# Fitting a nanobody to a pair of helices on shikimate kinase

An alanine at the end of a helix sits in the middle of this binding site, its side chain small enough to let a partner reach the backbone. The target is shikimate kinase from Sphaerobacteraceae, and the site spans that helix, the loop after it and the neighbouring C-terminal helix.

The target sequence: MRIAVVGVCASGKTTIVRALRQAGYDAYVVAQEHSIIPDLWRRSRPDHVVVLEADLETIRQRRGPAWPEWLYRTQCDRLADARANATVTIDTGALTVDETVRAILAAIESRE

The starting nanobody: EVQLVESGGGLVQAGGSLRLSCVASGITLSGSLLAWYRQPPGNERDWVATIFSSRTRYADSVKGRFTVSRDNAKNTLYLQMNSLEPEDTATYYCWDLAYDIWGQGTLVTVSS

The predicted pose of the binder on its target:
């Protein structure tokens, strides 16, 4: 079972993938937020795609107050296909790593 | 003071069985994501099994031989190991996702 994780910069993708892998799952990041290809995430043929979200305020806390709104919105737009096909979409701004991983796995379990 | 303590390791003949226990203190195991790992002599830790909610997952090398279970009343995680092989010789560890903690390990030696 292959789990593609996508999201805007600083949404927590690397941290969540590391935790999923340590729990024995085949999880990986796809840099969909940097791609003009709308469905880049499909190329690795994942069984599940997970979208991590965070609001601009959260991103600015992590990247600095000058992080551009236009870049944030561009990255959000690039995630539209993944979001439409996501097993789950999770706002990581309000959740711990544990809570986020548990929500992901609960959503995957409901599909199987 | 969150702790995980493994026990139940020992020397067993090939084809034999052992049940390992991981007792938690300072945390409640119900609802947690928990895993068993093993470290063969001179090697890295390898994932063995994961339990989350009612779901279990196993490494291919142990499928059909090992069973992970949880007793919430005793706050204990179990690993039932059947049809043991010399390749199963390792120090076995439990791991909890929420606190990112490991036990100190229990040694299993399988002789031919």
């Amino acid at each position: 079972m292959r789990i593609a994780v996508v999201g805007v910069c600083a949404s927590g993708k690397t941290t969540i993938v590391r935790a999923l892998r340590q729990a024995g799952y085949d999880a990986y990041v796809v840099a969909q937020e940097h791609s003009i290809i709308p469905d880049l995430w499909r190329r690795s043929r994942p069984d599940h795609v997970v979208v991590l979200e965070a609001d601009l305020e959260t991103i600015r806390q992590r990247r600095g107050p000058a992080w551009p709104e236009w870049l944030y919105r561009t990255q959000c737009d690039r995630l539209a296909d993944a979001r439409a096909n996501a097993t789950v979409t999770i706002d990581t701004g309000a959740l711990t790593v544990d809570e986020t991983v548990r929500a992901i796995l609960a959503a995957i379990e409901s599909r199987e | 003071e969150v702790q995980l303590v493994e026990s139940g390791g020992g020397l067993v003949q090939a084809g034999g069985s052992l049940r390992l226990s991981c007792v938690a203190s300072g945390i409640t195991l119900s609802g947690s994501l928990l895993a068993w790992y093993r470290q063969p002599p001179g090697n890295e830790r390898d994932w063995v099994a994961t339990i989350f909610s009612s779901r279990t997952r196993y490494a291919d090398s142990v499928k059909g031989r090992f069973t992970v279970s949880r007793d919430n009343a005793k706050n204990t995680l179990y690993l039932q190991m059947n049809s043991l092989e010399p390749e199963d010789t390792a120090t076995y560890y439990c791991w909890d996702l929420a606190y990112d903690i490991w036990g100190q390990g229990t040694l299993v030696t399988v002789s031919s």

Each candidate below is made from the best design so far, called the parent sequence, and is compared with it. All structures and outcomes are computed from predicted models of the interface, and none is measured. Residues are numbered sequentially along each chain, without an antibody numbering scheme.

At the outset, the binder's Leu33, Trp47, Thr50 and Trp95 surround that alanine, target Ala23. The nanobody's second and third binding loops, CDR2 and CDR3, also reach the C-terminal helix.

## CDR2 and the end of the C-terminal helix

The first candidate is S30E+S53R+R55S. Neither binder serine has a lasting contact with the target, while Arg55 lies against target Glu109 and forms a salt bridge with Glu112. Together the changes are expected to help, and this becomes the parent sequence.

Arg53 now makes a salt bridge to target Glu109, and both Ser55 and the unchanged Ser54 hydrogen-bond to the same residue. Glu30 stays out of the interface. Gathering a positive charge and hydroxyl groups around this glutamate plausibly outweighs losing the Glu112 pairing, though no single change can take the credit.

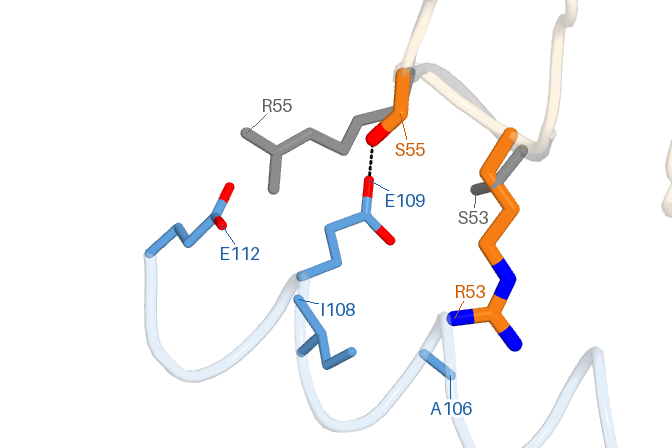
R55S and S53R near target Glu109 and Glu112, with old side chains in gray, new ones in orange and target residues in blue. Each close-up shows one of several predicted models, with close polar atoms joined by dashes; the description keeps to bonds found in a majority of the models.

## The central patch and its borders

G31Y+L33V+W95F alters the middle of the interface. In the parent, Gly31 grazes target Arg102, Leu33 rests on Ala23, and Trp95 covers Gln22 and Ala23. This combination is expected to hurt, so the parent stays.

Tyr31 still only grazes Arg102, Val33 meets target Leu105 instead, and Phe95 keeps just Gln22. Both smaller side chains have let go of Ala23, which suggests that covering such a short residue takes reach from the binder.

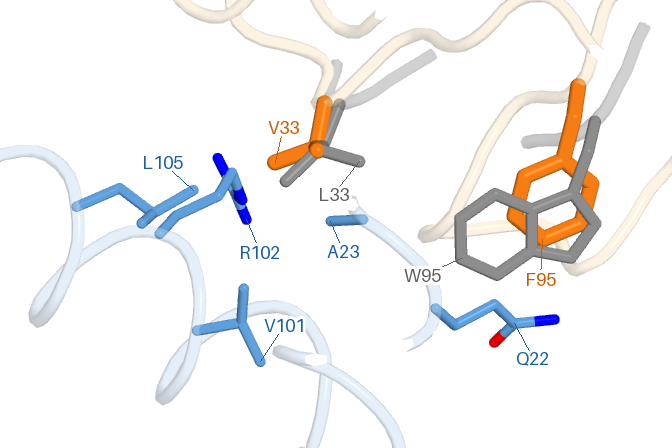
L33V and W95F beside target Gln22, Ala23 and Leu105.

In S54G+R57P+L97I, the binder gives up Ser54, which hydrogen-bonds to target Glu109; Arg57, which bonds to the Gly24 backbone and leans on Tyr25; and Leu97, which sits against Asp98 and Val101. The changes are expected to hurt badly, and the nanobody can no longer be placed reliably on the target. Proline cannot replace arginine's hydrogen bond and restricts the backbone, making it one plausible cause.

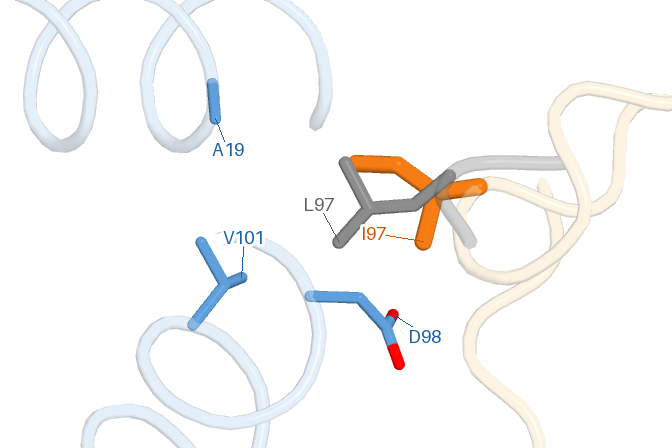
L97I with target Ala19, Asp98 and Val101.

G31W+W95G puts a tryptophan where Gly31 skims target Arg102 and removes the one lying on Gln22 and Ala23. The exchange is expected to hurt a great deal. No dependable binding arrangement emerges, perhaps because glycine leaves a hollow at position 95 that a ring elsewhere cannot fill.

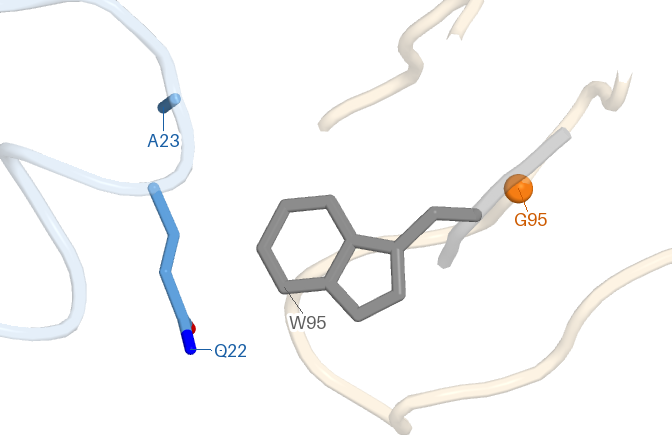
W95G next to target Gln22 and Ala23.

Next comes L33K+A98M, replacing the leucine on target Ala23 and the alanine against target Asp98. It is expected to hurt severely, and the model settles on no clear complex. Lysine at position 33 would bring a charge into largely nonpolar surroundings, a likely cost, although the methionine's part is unknown.

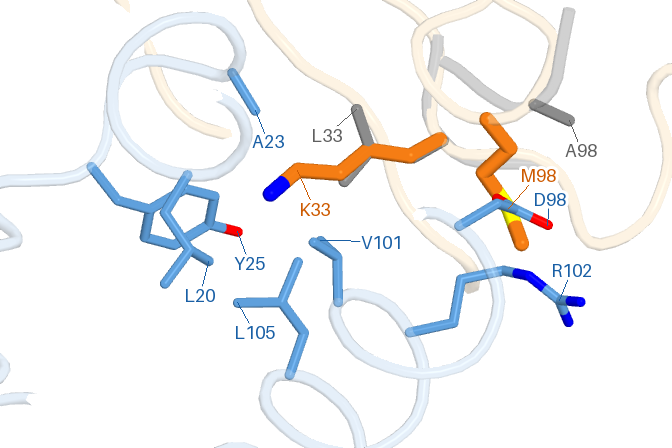
L33K and A98M overlaid on the parent's pose, near target Ala23, Asp98 and Leu105.

T50I+R53Y changes two polar residues of CDR2. Thr50 touches target Ala23 and hydrogen-bonds to its backbone, while Arg53 pairs with Glu109. This pair of changes is expected to hurt greatly, leaving the binder's position uncertain. Isoleucine is branched like threonine but has no hydroxyl, and tyrosine has no positive charge, so the candidate probably loses a polar anchor on each helix.

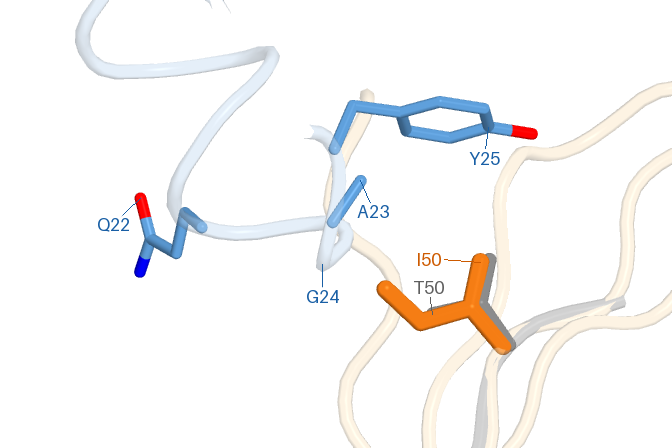
T50I overlaid on the parent's pose, beside target Gln22, Ala23, Gly24 and Tyr25.

F52N+W95L+L97F redistributes the binder's hydrophobic bulk. Phe52 lies across target Arg102, Leu105 and Ala106, Trp95 across Gln22 and Ala23, and Leu97 across Asp98 and Val101. The set is expected to hurt by a wide margin, with no trustworthy placement from which to read contacts. A new ring at position 97 apparently cannot make up for those removed at 52 and 95, and may itself fit poorly.

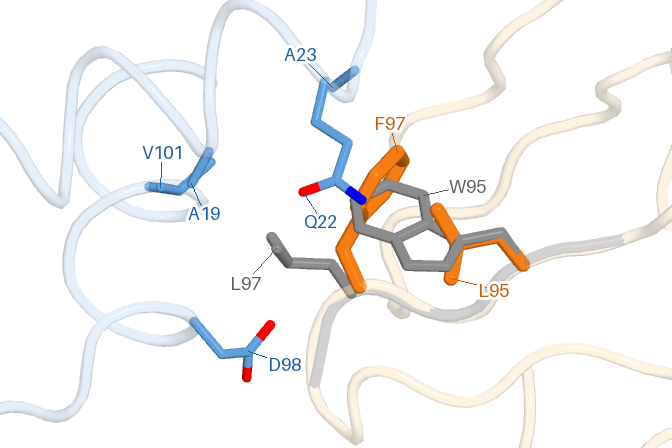
L97F and W95L overlaid on the parent's pose, with target Gln22, Ala23, Asp98 and Val101.

With L33M+A98Y, the leucine touching target Ala23 becomes a flexible methionine, and the alanine touching Asp98 becomes a tyrosine. These changes are expected to hurt substantially, and the predicted docking is unreliable. Methionine may fit less snugly or the ring may crowd the helix, but there are no contacts to decide between them.

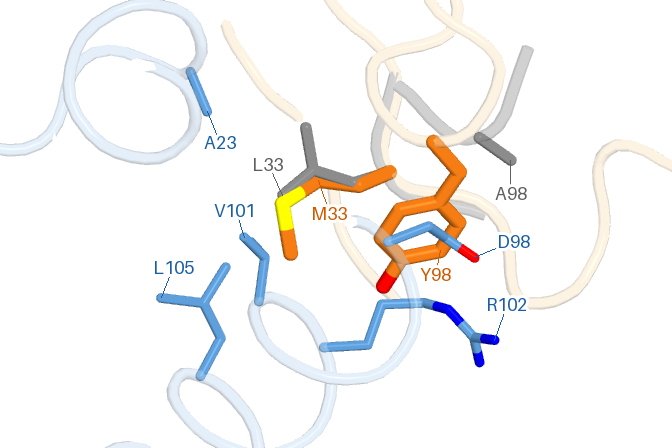
A98Y and L33M overlaid on the parent's pose, near target Ala23, Asp98 and Arg102.

R57Y+L97R takes the arginine away from target Gly24 and Tyr25 and introduces one where Leu97 meets Asp98 and Val101. The result is expected to hurt sharply, with no well-defined complex. An arginine near an aspartate can look attractive, but this position also faces a valine, which probably suits leucine better. Losing Arg57 may add to the cost.

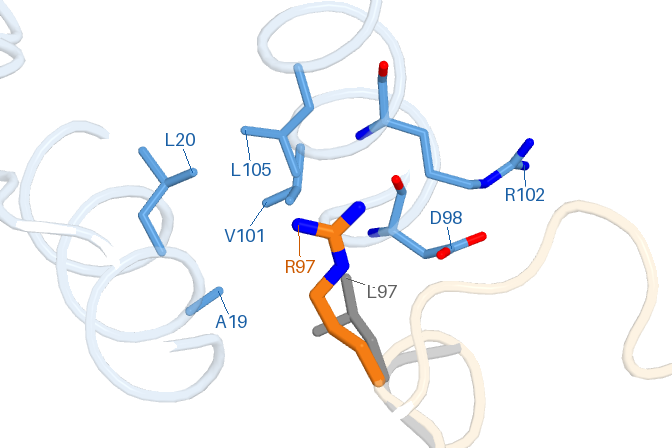
L97R overlaid on the parent's pose, among target Ala19, Asp98, Val101 and Arg102.

L33N+R57E+L97I revisits the binder's contacts with target Ala23, with Gly24 and Tyr25, and with Asp98 and Val101, respectively. It is expected to hurt heavily, and the nanobody finds no convincing position. Asparagine makes a hydrophobic contact polar, while glutamate brings a negative charge near target Asp26, and either could contribute. The parent sequence still carries only S30E+S53R+R55S.

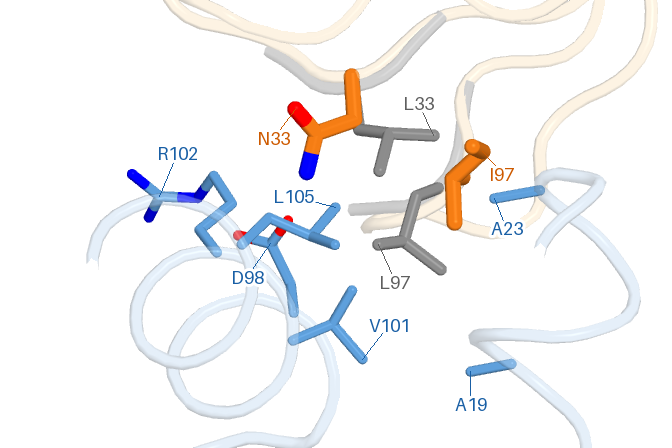
L97I and L33N overlaid on the parent's pose, with target Ala23, Asp98 and Val101.

## The loops along the C-terminal helix

L29I+S54R pairs a change at Leu29, which has no persistent target contact, with one at Ser54, a hydrogen-bond partner of target Glu109. The candidate is expected to help, and both changes are carried forward.

Arg54 lies against Glu109, forming a salt bridge and a hydrogen bond from its own backbone. Binder Ser55 gains a backbone hydrogen bond to the glutamate too, while Ile29 remains uninvolved. The likely benefit is a loop that cradles Glu109 more closely, though an indirect effect of Ile29 is possible.

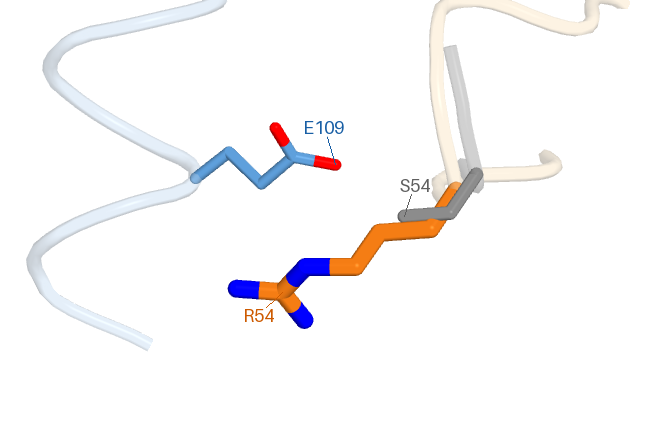
S54R beside target Glu109.

S32L+A98K changes Ser32, which makes no regular contact with the target, and the binder's Ala98, which rests on the target's Asp98. This is expected to help, giving a new parent sequence.

Leu32 just brushes target Arg102, Lys98 lies against Asp98, and Ser55 loses its backbone hydrogen bond to Glu109. Lysine may suit its acidic neighbour, but no salt bridge appears, and the contacts do not clearly explain the gain.

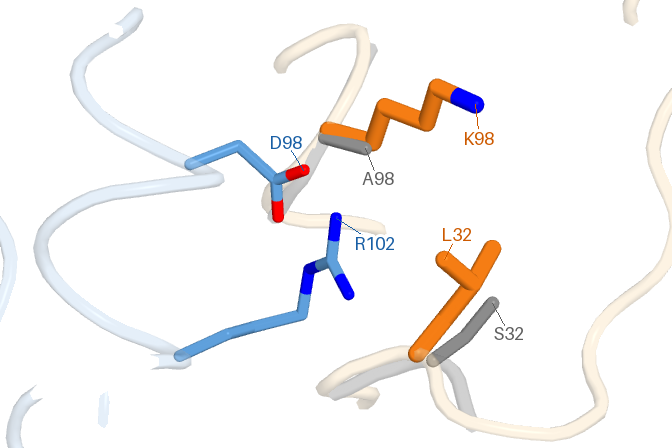
A98K and S32L with target Asp98 and Arg102.

F52M+R53Y replaces the ring spanning target Arg102, Leu105 and Ala106, along with the arginine paired with Glu109. The two changes are expected to hurt and are not kept.

Met52 retains Arg102 and Leu105 but misses Ala106, and Tyr53 makes no lasting contact. Binder Arg57 also loses its hydrogen bond to target Gly24. Thinner coverage of the helix and the missing salt bridge are both reasonable explanations.

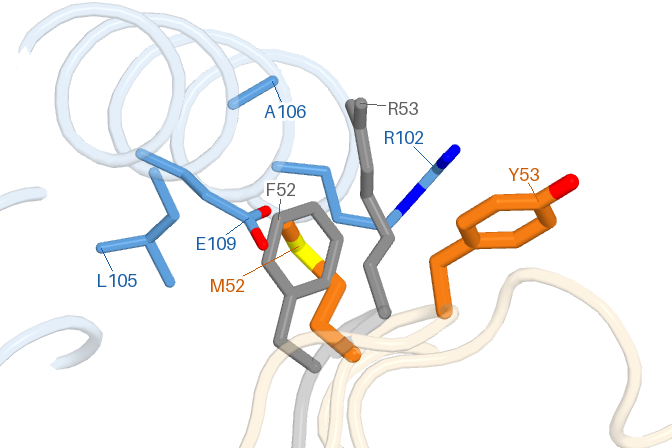
F52M and R53Y along target Arg102, Leu105, Ala106 and Glu109.

R53H+S55R moves an arginine back to its starting position. In the parent, Arg53 forms a salt bridge with target Glu109 and Ser55 hydrogen-bonds to it. The move is expected to hurt a great deal.

His53 has no stable partner, and Arg55 again lies against Glu109 while pairing with Glu112. Binder Phe52 also slips off target Ala106. Read alongside the first candidate, this suggests that a salt bridge to Glu112 is a poor substitute for polar bonds focused on Glu109.

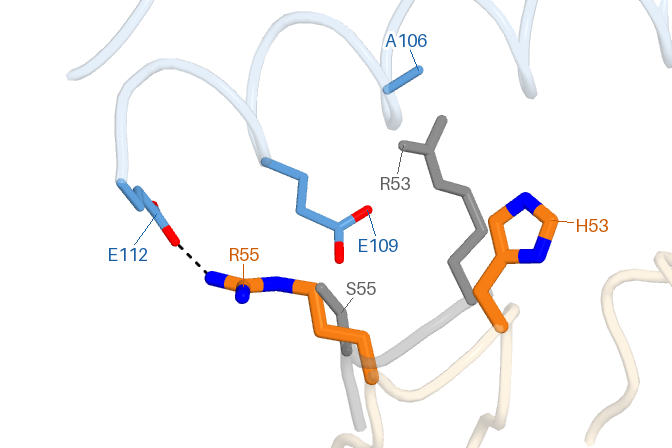
S55R and R53H near target Ala106, Glu109 and Glu112.

## CDR1 and the turn after Ala23

G31N+L32I+L33N rewrites a stretch of CDR1 in which Gly31 and Leu32 lightly touch target Arg102 and Leu33 sits on Ala23. It is expected to hurt severely, and no reliable complex is predicted. Losing leucine's fit is a likely factor: every candidate that replaces Leu33 fares worse, although none changes it alone.

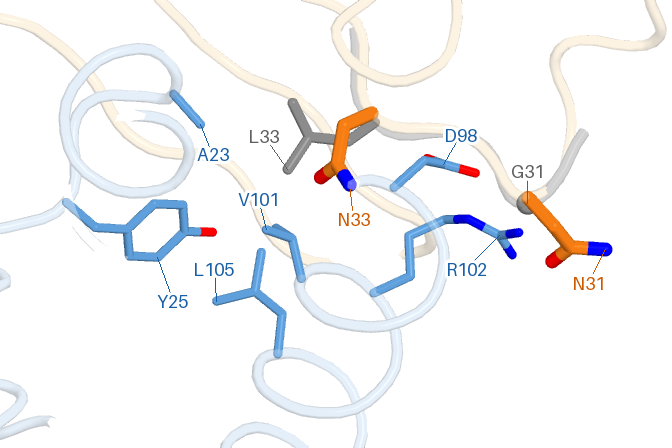
L33N and G31N overlaid on the parent's pose, near target Ala23, Arg102 and Leu105.

R54F+R57K replaces two binder arginines. In the current parent, Arg54 holds target Glu109 only through a backbone hydrogen bond, while Arg57 bonds to the Gly24 backbone and rests on Tyr25. The changes are expected to make little difference, so the parent is retained.

Phe54 keeps the backbone bond and lies against Glu109, suggesting that this position does not need a charge. Lys57 touches Gly24 and Tyr25 without the hydrogen bond. That loss may be offset by new bonds from binder Trp47 to the Ala23 backbone and from the Ser55 backbone to Glu109.

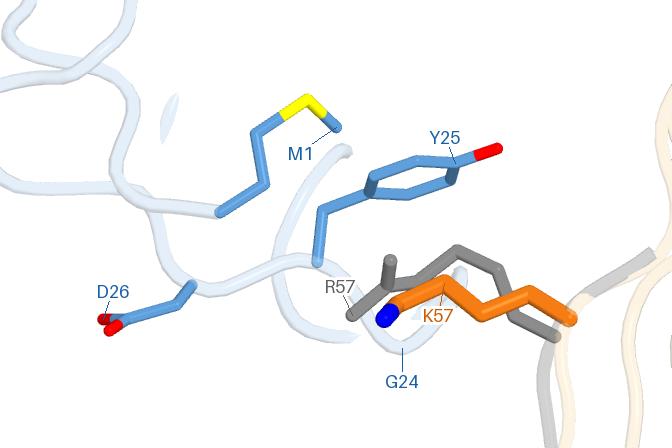
R57K with target Met1, Gly24, Tyr25 and Asp26.

## The whole interface

The best design overall carries L29I+S30E+S32L+S53R+S54R+R55S+A98K. Relative to the starting nanobody, these changes are expected to help greatly, and the interface is predicted with confidence.

Its sequence: EVQLVESGGGLVQAGGSLRLSCVASGITIEGLLLAWYRQPPGNERDWVATIFRRSTRYADSVKGRFTVSRDNAKNTLYLQMNSLEPEDTATYYCWDLKYDIWGQGTLVTVSS

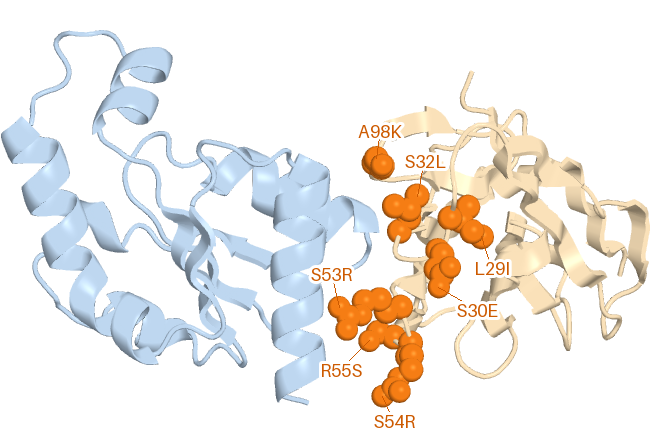
The final complex, with the target in pale blue, the binder in pale orange and side chains that differ from the start as orange spheres.

The predictions favor a binder that encloses target Ala23 with large hydrophobic side chains, here Leu33, Trp47 and Trp95. Around them, the binder's Tyr37, Thr50 and Arg57 supply hydrogen bonds to the backbone of target Gln22, Ala23 and Gly24. Lysine appears tolerable at position 57, at least alongside Phe54.

Along the C-terminal helix, they favor an aromatic ring at binder position 52 and leucine at 97, with alanine or lysine at 98. Target Glu109 is best served by arginine at 53, a small hydrogen-bonding serine at 55 and the backbone of 54, where the side chain has more freedom.

The modelled results argue against combinations that shrink the central side chains, put polar or charged groups at 33 or 97, or trade the bonds to Glu109 for a pairing with Glu112. Because the changes come in groups, these preferences are inferences, but every predicted gain keeps the hydrophobic centre intact and adjusts its rim.